# A minibinder against corrinoid adenosyltransferase

A tyrosine on one target helix lies where the starting binder's helix, strands and a loop converge. The target is corrinoid adenosyltransferase from unclassified Mycoplasmatota, possibly a single domain. All structures and binding outcomes here come from computation, not measurement.

Target: MKIYTKKGDSGETDLLVRRVKKNDLHIEVNGQIDEVMATILVAKQHINDQKTLEILDQIHYTFYQMAYEIALDDINQCKVFEKDVDFLENEIDSMDEKLEKLTKFIQLDENPAQAWLNMCRVKSRALERVLVELDSHKKINPYTLKYVNRLSDFFFTLGRSH

Starting binder: QIFRINPDTPEALQLFHFLLNLVSASDDDDDDDDDDDDDNYVVVDEKGHLVIKYRGKIYIFED

Folding the sequences together gives this model.
């Protein structure tokens, strides 16, 4: 990804490889990444379970890798991998084994942890929408798309566990 | 000042994210008279490295 501030050239070649416009879709994606990361940190303030905190820290770290990968904008330099998706799927499956089947619509607002984990879900879905749009212009890492898709399921399931 | 940073550590990625947000928050001035040779930017160089310039300092993220 390339982000430029104003430069005094008029589209001329300079020492930089490429310039991108302010409000580039990559900038929008990075803003959405930051929103998910910030929301995770808020949710952590309401969670005391050490295992859950470690899982959230791993997700937060993967988001640093995601932001870096998006900025590189090079399919040959991916930083989110299949193992990251597997991590989410395994945690979802583990929690699902302990949860009752859904038989009705539920609200995730009985305590601050649930409410903020639901916000993490909402922000993850917002990020997915802009990633899908980015992918439509130039293919991005498919594991990143899959990861963010699973992430909304993860936060929904985690919210049910709190 | 030029800093060369290996992106393989959590601290380096944290710094990258922090700098990226600072550059992205910078307004693009419409003042025609501003010659801002010290403009903030984020680019990928010819070798595929992320380069951030922020307030006169250049950070090159390379393996």
């Amino acid at each position: 990804m390339k982000i430029y501030t104003k430069k005094g050239d008029s589209g001329e070649t300079d020492l930089l490889v490429r310039r991108v416009k302010k409000n580039d879709l990559h900038i929008e994606v990075n803003g959405q990444i930051d929103e998910v990361m910030a929301t995770i940190l808020v949710a952590k303030q309401h969670i005391n379970d050490q295992k859950t905190l470690e899982i959230l820290d791993q997700i937060h770290y993967t988001f640093y890798q995601m932001a870096y990968e998006i900025a590189l904008d090079d399919i040959n330099q991916c930083k989110v991998f299949e193992k990251d998706v597997d991590f989410l799927e395994n945690e979802i499956d583990s929690m699902d084994e302990k949860l009752e089947k859904l038989t009705k619509f539920i609200q995730l607002d009985e305590n601050p942890a649930q409410a903020w984990l639901n916000m993490c879900r909402v922000k993850s879905r917002a990020l997915e929408r802009v990633l899908v749009e980015l992918d439509s212009h130039k293919k991005i890492n498919p594991y990143t798309l899959k990861y963010v898709n699973r992430l909304s399921d993860f936060f929904f399931t985690l919210g049910r566990s709190h | 000042q030029i800093f060369r940073i290996n992106p393989d550590t959590p601290e380096a990625l944290q710094l990258f994210h922090f700098l990226l947000n600072l550059v992205s928050a910078s307004d693009d001035d419409d003042d025609d008279d501003d010659d801002d040779d010290d403009d903030n930017y984020v680019v990928v160089d010819e070798k595929g490295h992320l380069v951030i310039k922020y307030r006169g300092k250049i950070y090159i993220f390379e393996d």

Each mutant is built on and compared with the reference, the best design so far. Replacements always name binder residues.

## The helix and its surroundings

Problem: Helix residue L20 rests against target M1 and N30, while loop residue D36 has no lasting contact. What does L20N+D36E do?

Solution: The pair is predicted to be neutral. The binder shifts, its N20 only grazes target N30 and A71, and E36 stays free. Leucine's contacts here seem dispensable.

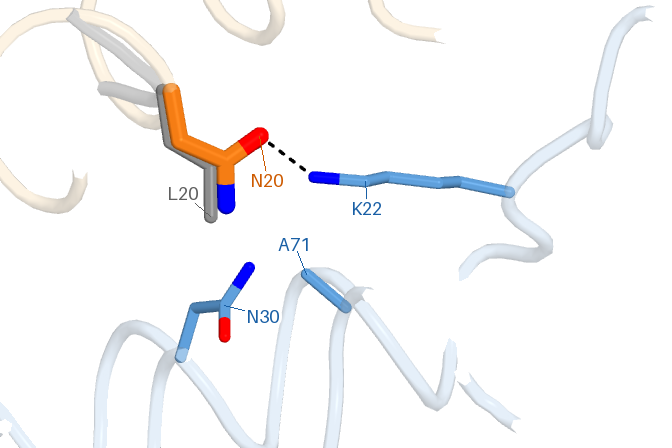
L20N near target K22, N30 and A71, with the old binder overlaid on the new pose: old side chain gray, new orange, target residues blue. Only one of the repeated predictions is pictured each time, with dashes for its possible hydrogen bonds; the discussion ignores those that don't recur across predictions.

Problem: Strand residue L50 meets target Y68, A71 and L72, and L20 meets target M1 and N30. How does L20M+L50N fare?

Solution: Computed binding holds about level. In a shifted pose, M20 keeps target N30. N50 keeps leucine's partners and hydrogen-bonds to the target Y68 backbone, perhaps offsetting the cost of enclosing a polar amide.

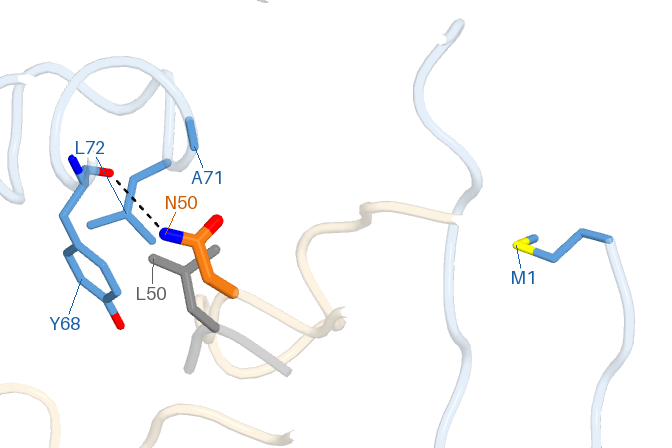
L50N with target Y68, A71 and L72.

Problem: Helix residue N21 hydrogen-bonds to target D34, and binder loop residue D30 has no regular partner. What follows from N21S+D30W?

Solution: The mutant is predicted to be harmless. The pose moves, S21 loses the bond, and W30 leans on target K22. Either the bond matters little or the new contact compensates.

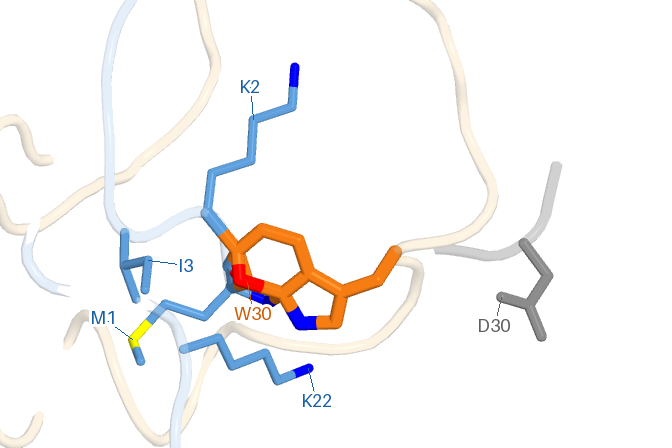
D30W near target M1, K2, I3 and K22, with the old binder overlaid on the new pose.

Problem: Helix residue L13 nestles among target Y61, Y64, Q65 and Y68, while S26 makes no stable contact. What about L13F+S26Q?

Solution: This is predicted to be deleterious. F13 keeps the same neighbors and Q26 stays free, so the contacts offer no explanation. The pose does shift, possibly to accommodate the bulkier ring.

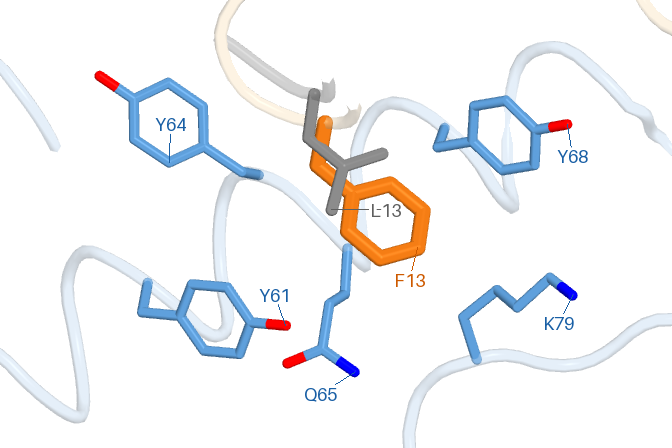
L13F with target Y61, Y64, Q65 and Y68.

Problem: Helix residue Q14 lies against target Y64, and loop residue D32 has no steady partner. What does Q14N+D32N do?

Solution: Computed binding goes down. The modelled placement is too uncertain to read contacts from, so neither replacement can be blamed.

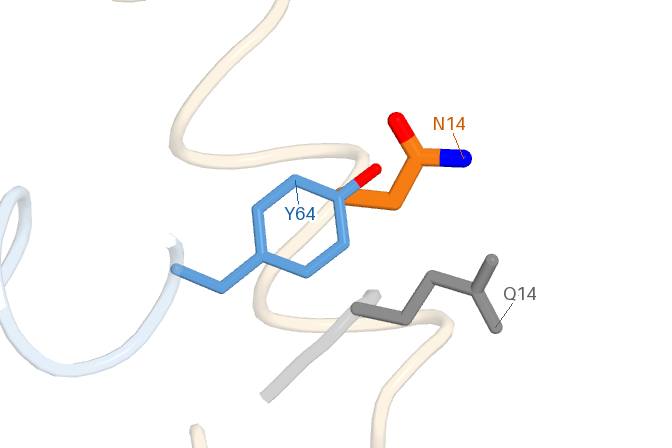
Q14N beside target Y64.

## The second strand and the helix face

Problem: On the binder's second strand, Y41 brushes target Y4, and D45 brushes target V17. How does Y41W+D45N compare?

Solution: It is predicted to be neutral. The binder repositions, W41 meets target R19, and N45 skims target E12 and V17. These contacts may be too peripheral to matter.

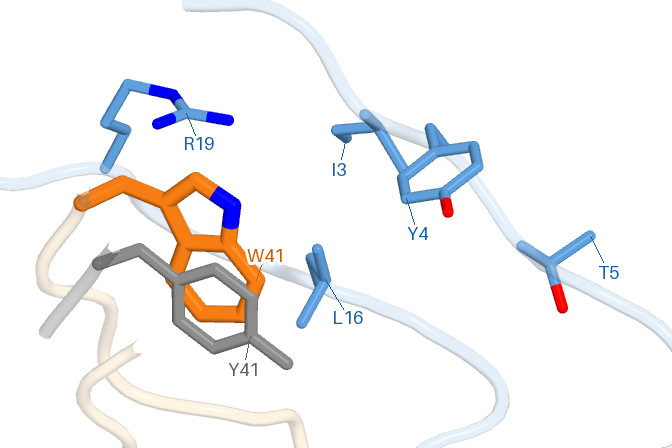
Y41W with target Y4, L16 and R19.

Problem: Helix residue H17 hydrogen-bonds to target D34 and touches target Y64, while F18 has no lasting contact. What comes of H17F+F18Q?

Solution: The pair is predicted to stabilize the complex and becomes the reference. In an adjusted pose, F17 reaches target I33, D34, M37, Y64 and A67, and binder F16 also gains A67. Q18 stays free. Filling this largely hydrophobic pocket probably outweighs the lost hydrogen bond, though F18Q may contribute.

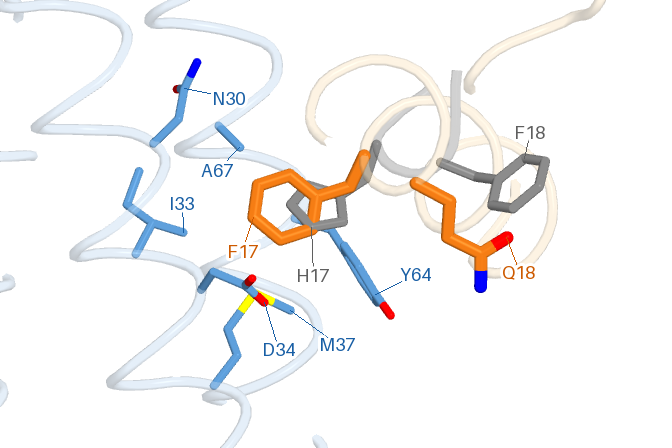
H17F+F18Q with target I33, D34, M37, Y64 and A67.

Problem: Helix residue F16 covers target A67, Y68 and A71, and loop residue D27 grazes target K22. What does F16Y+D27P bring?

Solution: The result is a large predicted loss. Y16 keeps those partners and hydrogen-bonds to the target A67 backbone, but binder L50 loses target L72, and P27 has no steady contact. The hydroxyl may crowd a tight spot, or proline may distort the end of the helix.

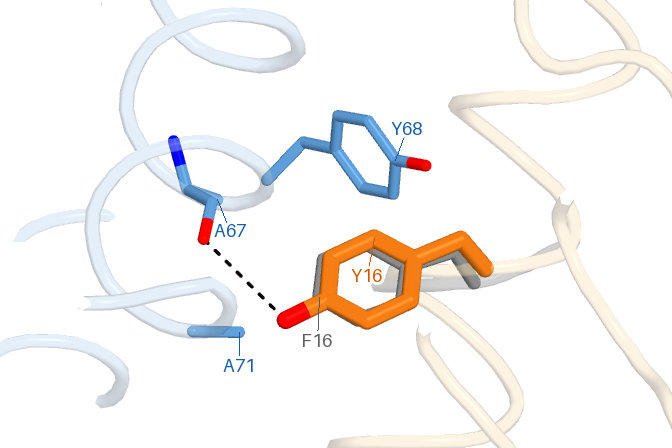
F16Y with target A67, Y68 and A71.

Problem: Strand residue V44 touches target L72, and loop residue N40 has no regular partner. What happens with N40P+V44Q?

Solution: Computed binding goes up, making this the reference. Q44 hydrogen-bonds to the target L72 backbone, while P40 stays free. As the pose shifts, binder D63 forms a salt bridge with target K79, although the binder's G48 loses its bond to target Q77, and F16 and F61 lose some packing. Glutamine's reach may help, as may proline's stiffening of the loop.

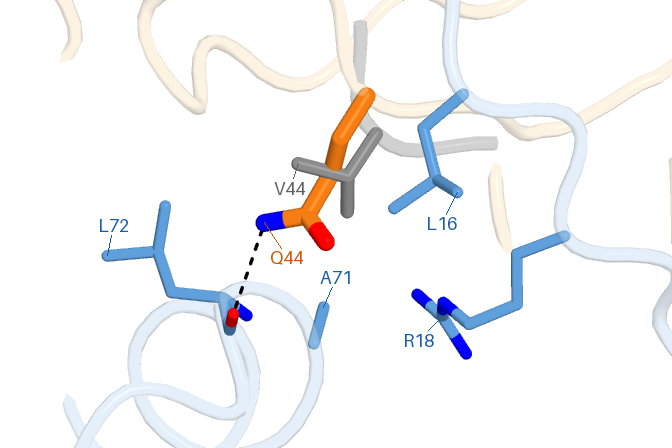
V44Q with target L16, R18, A71 and L72.

Problem: Loop residue P7 rests on target Y68, and strand residue V43 on target V17. How does P7A+V43A fare?

Solution: The mutant is predicted to be beneficial and is carried forward. A7 keeps target Y68, and A43 touches target V17 and R19. Binder Y41 and V51 also gain V17, suggesting that a smaller side chain lets the strands approach more closely, though P7A could share the credit.

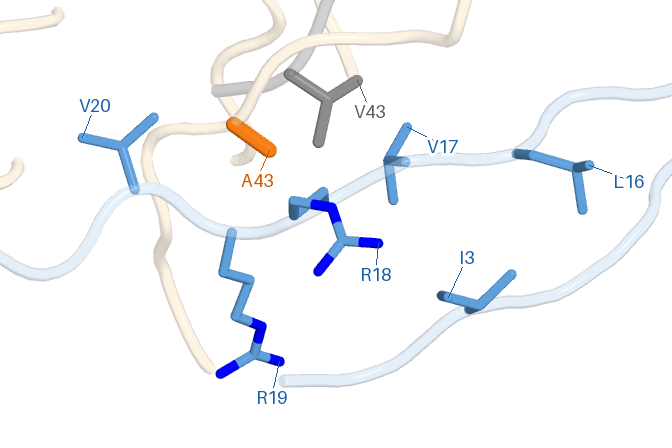
V43A with target V17, R18 and R19.

## The helix and the outer strands

Problem: On the helix, Q14 contacts target Y64, and F16 contacts target Y68 and A71. What does Q14E+F16M do?

Solution: It is predicted to be harmless. In a shifted pose, E14 keeps target Y64, and M16 meets target A67 and Y68. Binder Q44 trades its bond to target L72 for one to D74. Flexible, nonpolar methionine seems an adequate substitute for the ring.

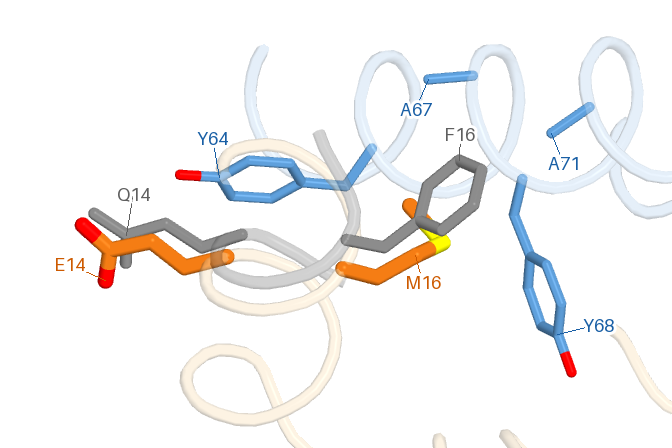
Q14E+F16M with target Y64, A67, Y68 and A71.

Problem: Helix residue L20 now only skims target N30, and strand residue F61 skims target Y68. What follows from L20A+F61L?

Solution: The pair is predicted to be strongly deleterious. A20 has no lasting contact. L61 and binder D63 engage target Y68, but binder F16 loses it. Displacing F16 or weakening the binder's own core could explain the drop.

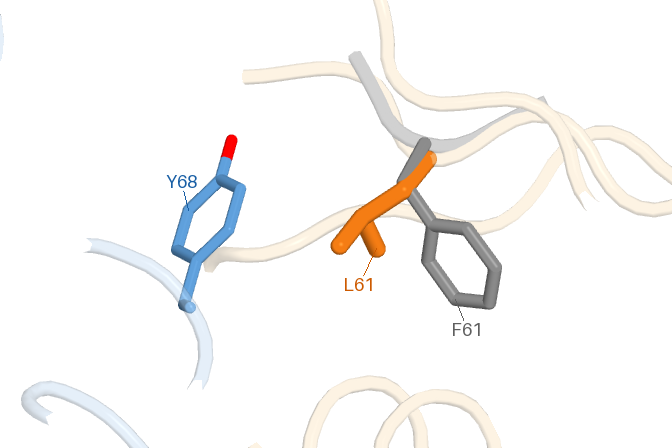
F61L beside target Y68.

Problem: Helix residue S24 brushes target K22, and strand residue I60 brushes target L15. What about S24A+I60R?

Solution: Computed binding falls sharply. A24 meets target I27, and R60 meets target L15, but the pose changes: binder P10 and L13 lose target Y61, and L13 also loses Y64. The new contacts apparently cannot repay that loosened packing.

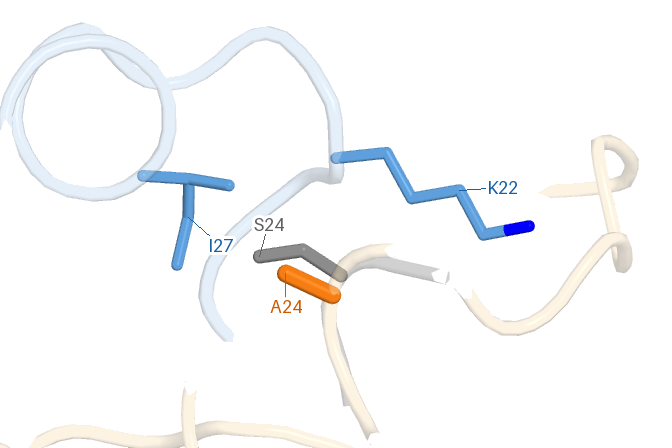
S24A with target K22 and I27.

Problem: Helix residue F17 fills the pocket around target M37, while strand residue Q44 hydrogen-bonds to the backbones of target R18 and L72. What does F17H+Q44V do?

Solution: It is predicted to destabilize the complex greatly. The pose shifts, and H17 regains its bond to target D34 but leaves I33, M37 and A67. V44 keeps only the backbone link to target R18. This supports the value of F17 and Q44 without separating their contributions.

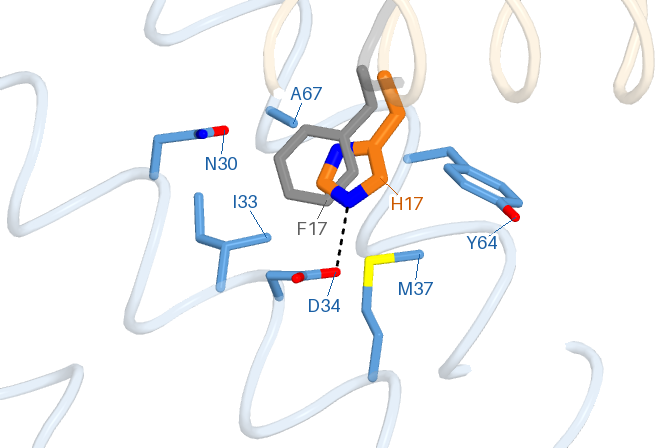
F17H with target I33, D34, M37, Y64 and A67.

Problem: Helix residue P10 touches target Y61, and strand residue L50 touches target Y68, A71 and L72. How does P10R+L50I compare?

Solution: It is predicted to be neutral. R10 keeps target Y61, adds Y64 and hydrogen-bonds to the target D57 backbone, while I50 keeps leucine's partners. Binder D27 and Y41 lose contacts with target K22 and V17, respectively, perhaps cancelling any benefit.

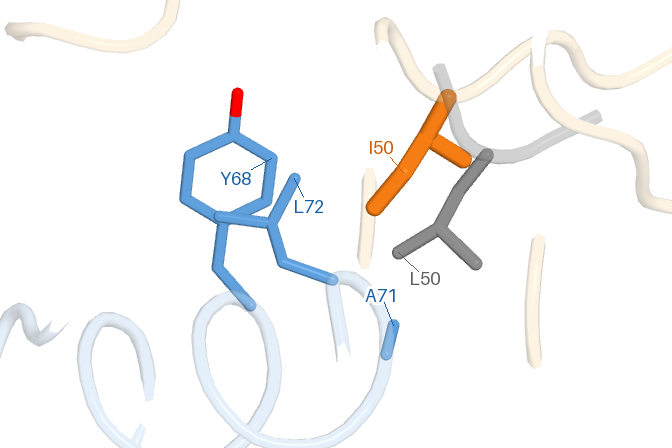
L50I with target Y68, A71 and L72.

Problem: Helix residue S24 grazes target K22, with which loop residue D27 forms a salt bridge. What comes of S24Y+D27I?

Solution: This is a predicted gain and becomes the reference. Y24 covers target V20, I27 and N30, while binder I27 meets target V20, K21 and I27. The pose shifts, adding hydrogen bonds from binder N21 to target N30 and from binder Y41 to target D9. Burying nonpolar surface probably outweighs losing the salt bridge and some strand contacts.

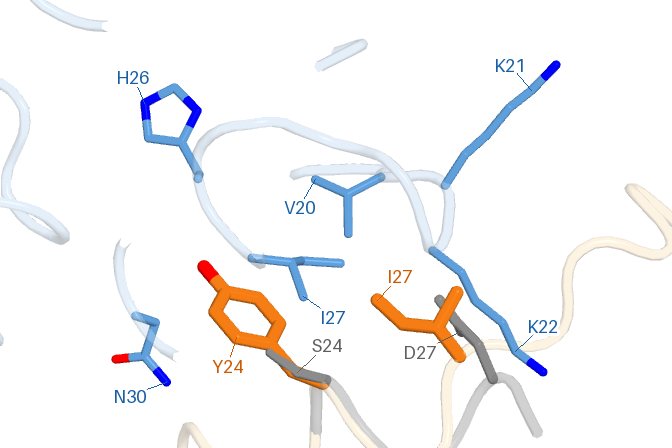
S24Y+D27I with target V20, K21, I27 and N30, the old binder overlaid on the new pose.

## What this target wants

The best design carries P7A+H17F+F18Q+S24Y+D27I+N40P+V43A+V44Q. Its modelled interface is confident, and it is predicted to bind far better than the start.

Final binder: QIFRINADTPEALQLFFQLLNLVYASIDDDDDDDDDDDDPYVAQDEKGHLVIKYRGKIYIFED

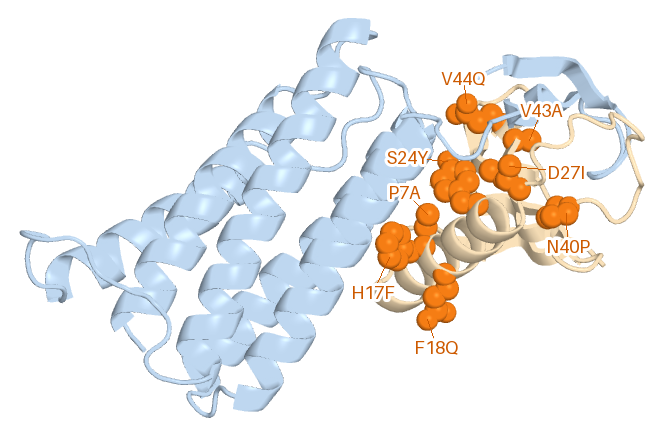
The final complex, target pale blue and binder pale orange, with side chains that differ from the start as orange spheres.

The predictions favor a hydrophobic helix face: leucine at binder position 13 among the target tyrosines, phenylalanine or methionine at 16 against target Y68, and phenylalanine at 17 beside target I33 and M37. They also favor substantial, largely nonpolar side chains at binder positions 24 and 27 over target V20 and I27.

On the strands, they favor a small residue at 43 beside target V17 and glutamine at 44, able to hydrogen-bond to the target backbone. Binder position 50 tolerates leucine, isoleucine or asparagine.

Replacements came in pairs, so individual blame is uncertain. The predictions argue against restoring histidine at 17 with valine at 44, and suggest caution with a ring at 13, a hydroxyl at 16, or proline at 27. Above all, avoid gaining peripheral contacts at the expense of packing against target Y61, Y64 and Y68.